Researcher: The target is a phage gp6-like head-tail connector protein. Its site is a largely helical, acidic surface near the C-terminus.

Target sequence: MTVELADLKISLRVDIDTDNDILQSYIDSAVAFLKNAIGADDANNTFYSRSDVSPLFDTATLALAGAYYSNRSALTNISAVPVPLVSDNIIDQLRMIWEDWQLSLETTTGDNDGD

Starting binder: SSLRARILRHIDRFYDWMRERHGDTAPPEDLESLDRYYEVASRVLREQPSLDDALDEFDRELAALPRGDSPLASIIRRSFRRLGVVIGRQLRRQ

The two are predicted to dock like this:
Amino acid sequence: MTVELADLKISLRVDIDTDNDILQSYIDSAVAFLKNAIGADDANNTFYSRSDVSPLFDTATLALAGAYYSNRSALTNISAVPVPLVSDNIIDQLRMIWEDWQLSLETTTGDNDGD
Amino acid sequence: SSLRARILRHIDRFYDWMRERHGDTAPPEDLESLDRYYEVASRVLREQPSLDDALDEFDRELAALPRGDSPLASIIRRSFRRLGVVIGRQLRRQ
């Protein structure tokens, strides 16, 4: 599950299509920032698809992309936008879940850990 | 060696990540709490004769630590308690 353009537009109460390309780029930038902060997924996209992960991740994405939009005229599109508090708190929570997920993978696949 | 070593590596990585992320901005009492939880977890896991003994001591020592009031303090406490649960689950699978 990922944040769709329509979801962001509803959240921001944007009713026109003029800014669709830039809004999509804010979503993409927010997703990239959050995944870099939290941790990488596997080839099957297992982690970010989890039911205990995706709602939190989507909330953080909407908040961050919304912050990019709200600050768009004051910035040169460098990553100077402060991360919203709700997004920061979600990053911390998801990082903990990501570490637990990594440990469980290694423990399950590490029955022959002598390597 | 393998399970204990993997657990310790993840604890170290989580601690380093938390310190890098919050070290310049968090209140000193929250950073002190993070350091105390990390010290307990790291020491108990390195020093106890078995992971079973370590888990028992881990639960006891974490329960005795002061509880902070901030959201970050709550996240720290929950993170280290979750690690104990994961360790216990992995021990039962062996």

Modeller: The binder meets it with helices 1 and 4. Every structure here is computed, and each outcome reflects a modelled interface rather than a measurement.

Researcher: What does H10Y/V86R do to the binder?

Modeller: It is predicted to be very harmful. H10 in helix 1 hydrogen-bonds to target E99 and E106, while V86 in helix 4 touches target D100. The variant has no reliable pose, and either bulkier replacement could be responsible.

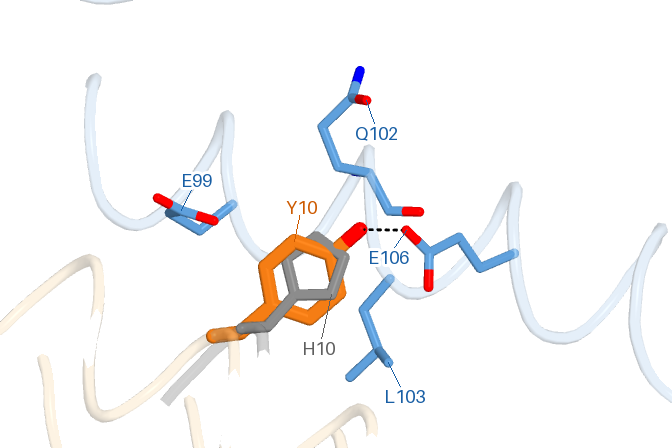
H10Y is shown near target E99, Q102, L103 and E106, with the old side chain gray, the new orange and target residues blue. Each close-up shows one of several predicted models, with close polar atoms joined by dashes; the text goes by what most predictions agree on, which may be fewer bonds.

Researcher: And R6Y/L72M?

Modeller: Predicted affinity decreases. Binder R6 lies against target E106, and binder L72 grazes target D92. Losing a positive charge beside glutamate may matter, but the new placement is uncertain.

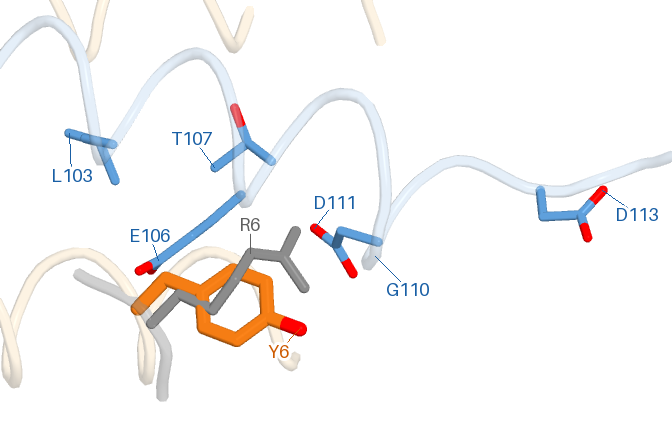
R6Y is shown with target L103, E106, T107 and D113.

Researcher: What about R6N/R21P?

Modeller: The predicted effect is strongly negative. R21 in helix 1 forms salt bridges with target D88 and D92. Proline cannot make these and tends to disrupt helices, though R6N also removes a charge. No dependable pose emerges.

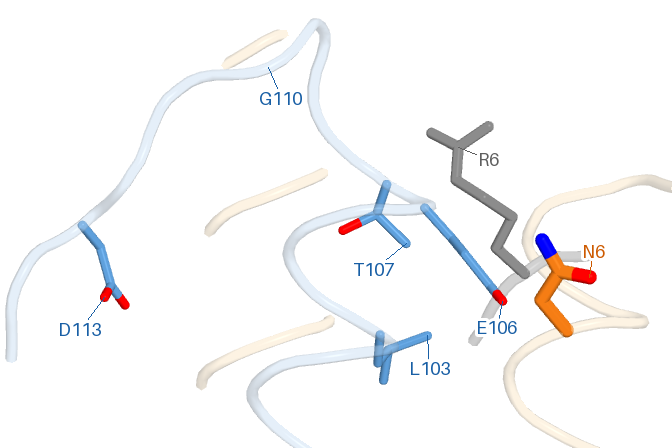
R6N appears beside target L103, E106 and T107.

Researcher: How does R9M/L83G fare?

Modeller: The modelled interaction gets much weaker, leaving the docking unresolved. Methionine cannot keep binder R9's salt bridge to target E106. Binder L83 has no persistent target contact, but glycine might loosen helix 4.

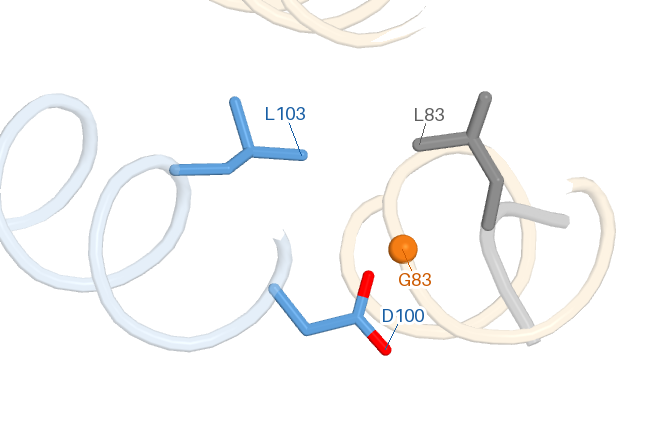
L83G is overlaid on the earlier pose near target D100 and L103.

Researcher: And I7L/L72I?

Modeller: This pair is predicted to be harmless, without improving anything overall, so the parent sequence stays. Binder L7 touches target L103 as isoleucine does, and I72 loses the faint contact with target D92. The pose shifts, and binder R13 takes over R9's salt bridge to target E106.

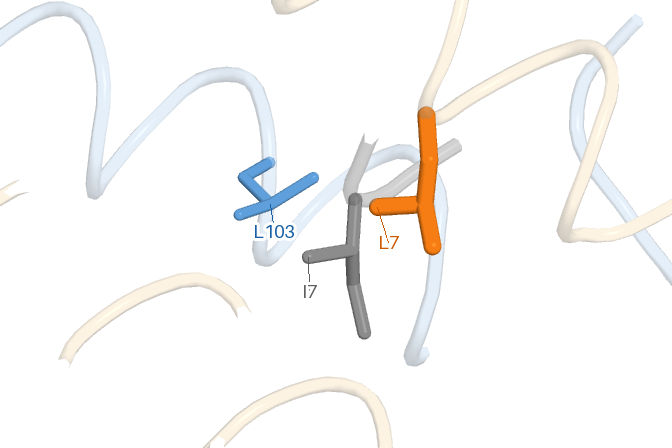
I7L is shown beside target L103.

Researcher: What happens with I7M/M18R?

Modeller: It is predicted to be severely damaging. In helix 1, I7 rests against target L103 and M18 brushes target D92. Arginine might seem suited to that aspartate, but without a trustworthy pose the contacts cannot explain the loss.

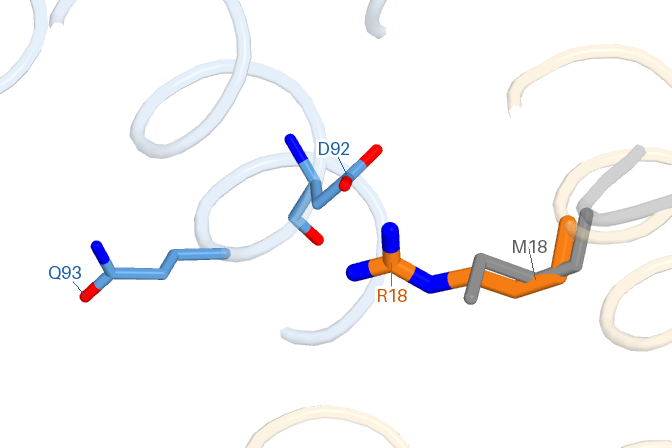
M18R is superimposed on the earlier pose near target D92 and Q93.

Researcher: What about L3F/L83F?

Modeller: Predicted affinity decreases sharply, with no convincing placement. Binder L3 only skims target T107, and binder L83 makes no regular contact. The larger rings may crowd the binder's own helices.

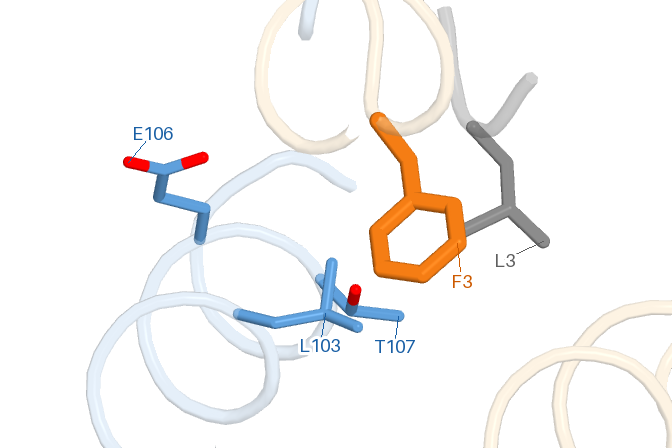
L3F is laid over the earlier pose near target L103, E106 and T107.

Researcher: And R13Q/R82S?

Modeller: The modelled interaction gets far weaker, and the pose becomes uncertain. Binder R13 pairs with target E99, and binder R82 with target D100. Neutral replacements forfeit both salt bridges, probably outweighing any relief of repulsion between R13 and target R95.

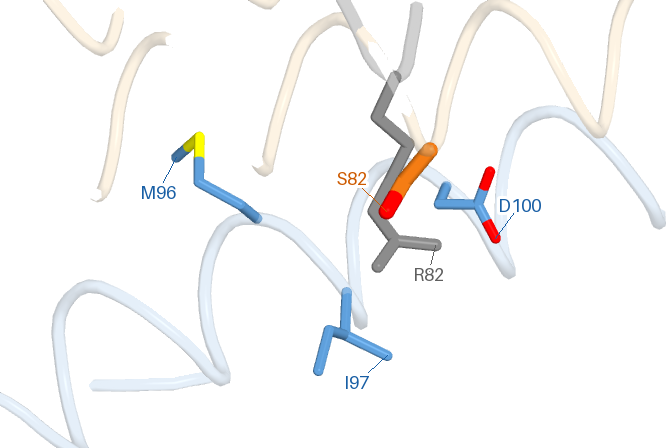
R82S is shown with target M96, I97 and D100.

Researcher: How does R6K/H22R fare?

Modeller: It is predicted to be very helpful and becomes the parent sequence. Binder K6 still touches target E106 and adds hydrogen bonds to the backbone of E106 and D111. At the other end of helix 1, R22 trades histidine's hydrogen bond to target D92 for a salt bridge and hydrogen-bonds to target N89. Either or both could supply the gain.

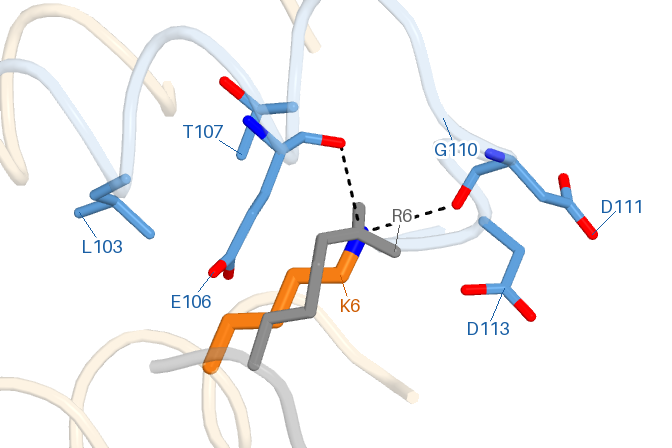
R6K appears with target L103, E106, T107 and D111.

Researcher: What does R22N/Q90R do?

Modeller: A strongly negative effect is predicted. Short, neutral asparagine cannot maintain binder R22's salt bridge to target D92. Q90 in helix 4 hydrogen-bonds to target T107, but what arginine does instead is unclear, since this variant has no settled pose.

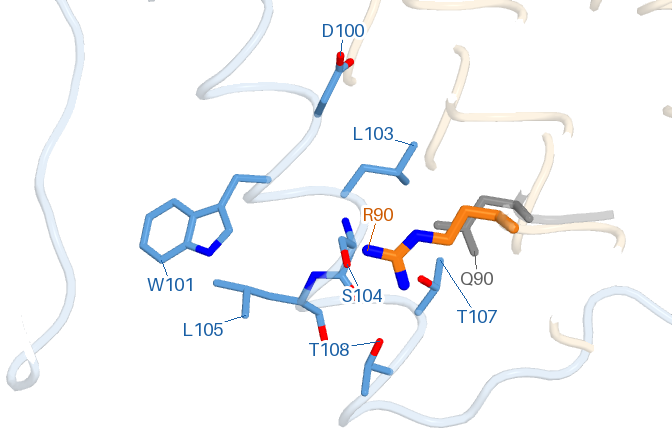
Q90R is overlaid on the earlier pose near target D100, S104 and T107.

Researcher: And F14V/L72F?

Modeller: The modelled interaction gets weaker. In helix 1, F14 lies across target R95 and M96; the smaller valine touches M96 and E99 but misses R95. Binder H10 also loses its hydrogen bonds to target E99 and E106. Binder F72, like leucine, only grazes target D92.

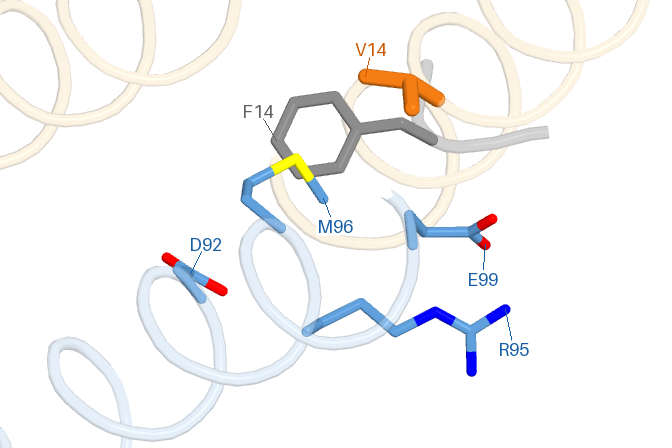
F14V is shown among target D92, R95, M96 and E99.

Researcher: What about E61R/Q90R?

Modeller: Predicted affinity increases, and both replacements carry forward. Binder R90 leaves target T107 for a salt bridge with D100 and a hydrogen bond to S104. Position 61 in helix 3 has no lasting target contact either way, though its charge reversal could suit an acidic partner. This suggests that R22N drives the earlier loss with Q90R.

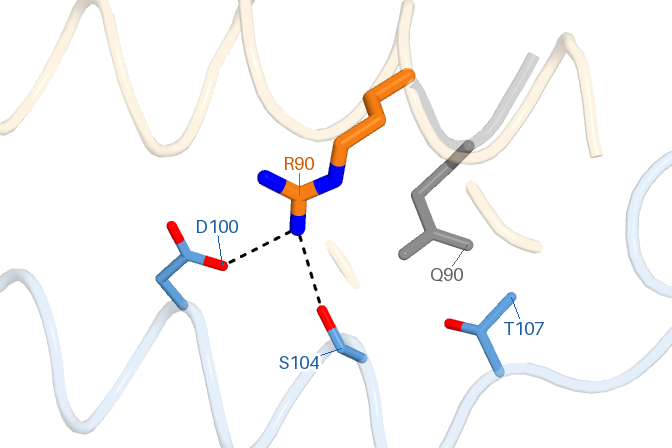
Q90R appears beside target D100, S104 and T107.

Researcher: And L3I/R21H?

Modeller: That is predicted to be harmful. Binder H21 still touches target I91 but loses arginine's salt bridges to D88 and D92 and its hydrogen bond to the D88 backbone. A shorter, mostly neutral side chain probably suits this acidic patch less, although binder I3 also changes contacts, settling against target N112.

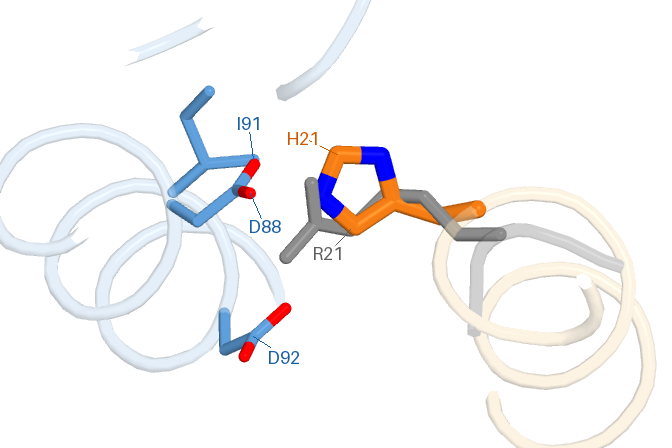
R21H is shown with target D88, I91 and D92.

Researcher: How does F14Y/F58I fare?

Modeller: It is predicted to be advantageous, giving a new parent sequence. Binder Y14 keeps the ring against target R95, M96 and E99 and adds a hydrogen bond to the D92 backbone. The hydroxyl is a plausible cause, but F58I, out of steady contact in helix 3, could contribute indirectly.

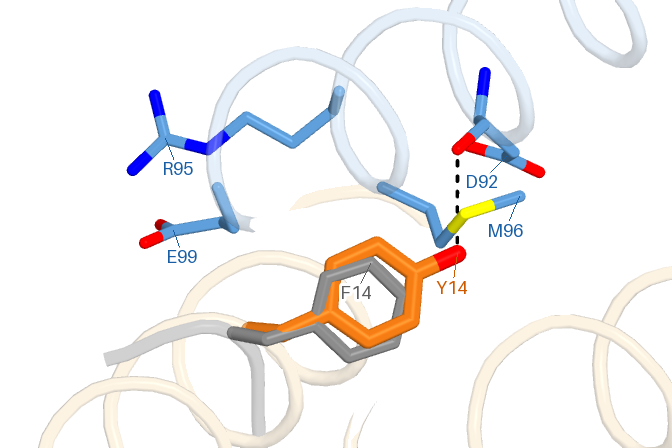
F14Y appears among target D92, R95, M96 and E99.

Researcher: What happens with H10K/R78S?

Modeller: The predicted effect is negative. Binder K10 exchanges histidine's hydrogen bonds to target E99 and E106 for salt bridges, but loses contact with Q102, and binder R9 loses its bridge to target E106. In helix 4, S78 gives up a faint contact with target Q93. New salt bridges alone do not guarantee a gain.

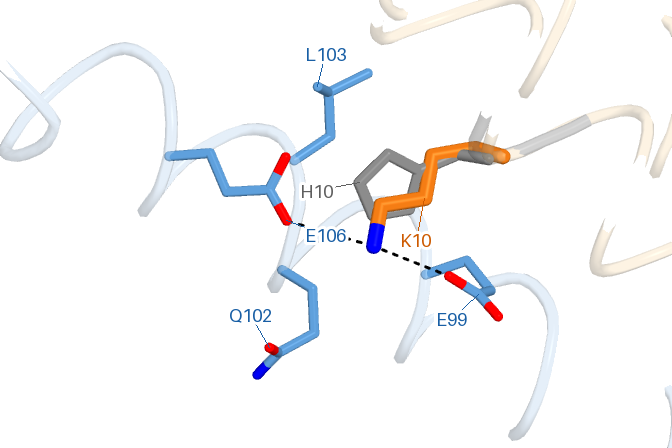
H10K is shown with target E99, Q102, L103 and E106.

Researcher: And Y14I/R22K?

Modeller: Predicted affinity decreases greatly, and the pose shifts. Binder I14 loses contact with target R95 and the hydrogen bond to the D92 backbone. Binder K22 forms salt bridges with target D88 and D92 but drops the hydrogen bond to N89. As with valine, losing the ring at position 14 may be costly.

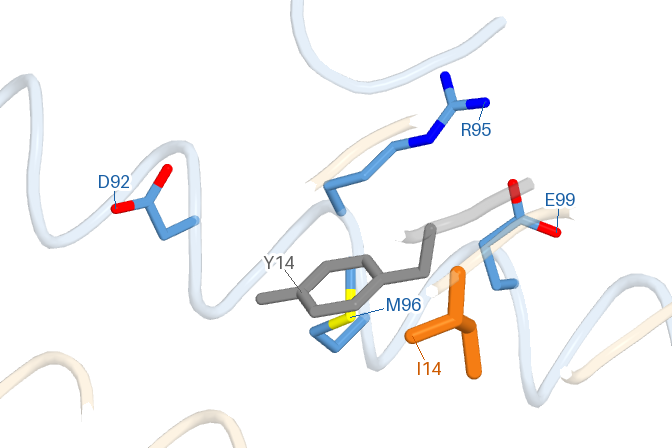
Y14I appears among target D92, R95, M96 and E99.

Researcher: Which design is best overall?

Modeller: The one carrying R6K/F14Y/H22R/F58I/E61R/Q90R. Its modelled interaction is much stronger than the starting binder's, and its interface is confidently predicted.

Final sequence: SSLRAKILRHIDRYYDWMRERRGDTAPPEDLESLDRYYEVASRVLREQPSLDDALDEIDRRLAALPRGDSPLASIIRRSFRRLGVVIGRRLRRQ

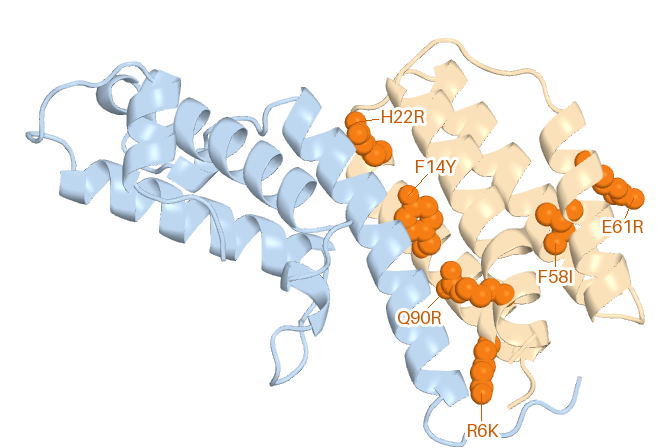
The final complex shows the target in pale blue, the binder in pale orange and changed side chains as orange spheres.

Researcher: What does this target want from a binder?

Modeller: The predictions favor long, positive side chains facing its acidic residues: binder R21 and R22 at target D88 and D92, R13 at target E99, R9 at target E106, and R82 and R90 at target D100. They also favor hydrogen bonds from binder K6 to the target backbone and from binder H10 to target E99 and E106.

Among these charges, the aromatic binder residues Y14 and W17 cover the region around target I91, R95 and M96 and hydrogen-bond to its backbone. Nonpolar binder L83, I87 and L91 line the stretch from target M96 to T107.

The predictions argue against neutralizing the interface arginines, swapping the ring at binder position 14 for a branched aliphatic side chain, or putting proline or glycine in the contacting helices. Because replacements come in pairs, each preference for a single position remains an inference.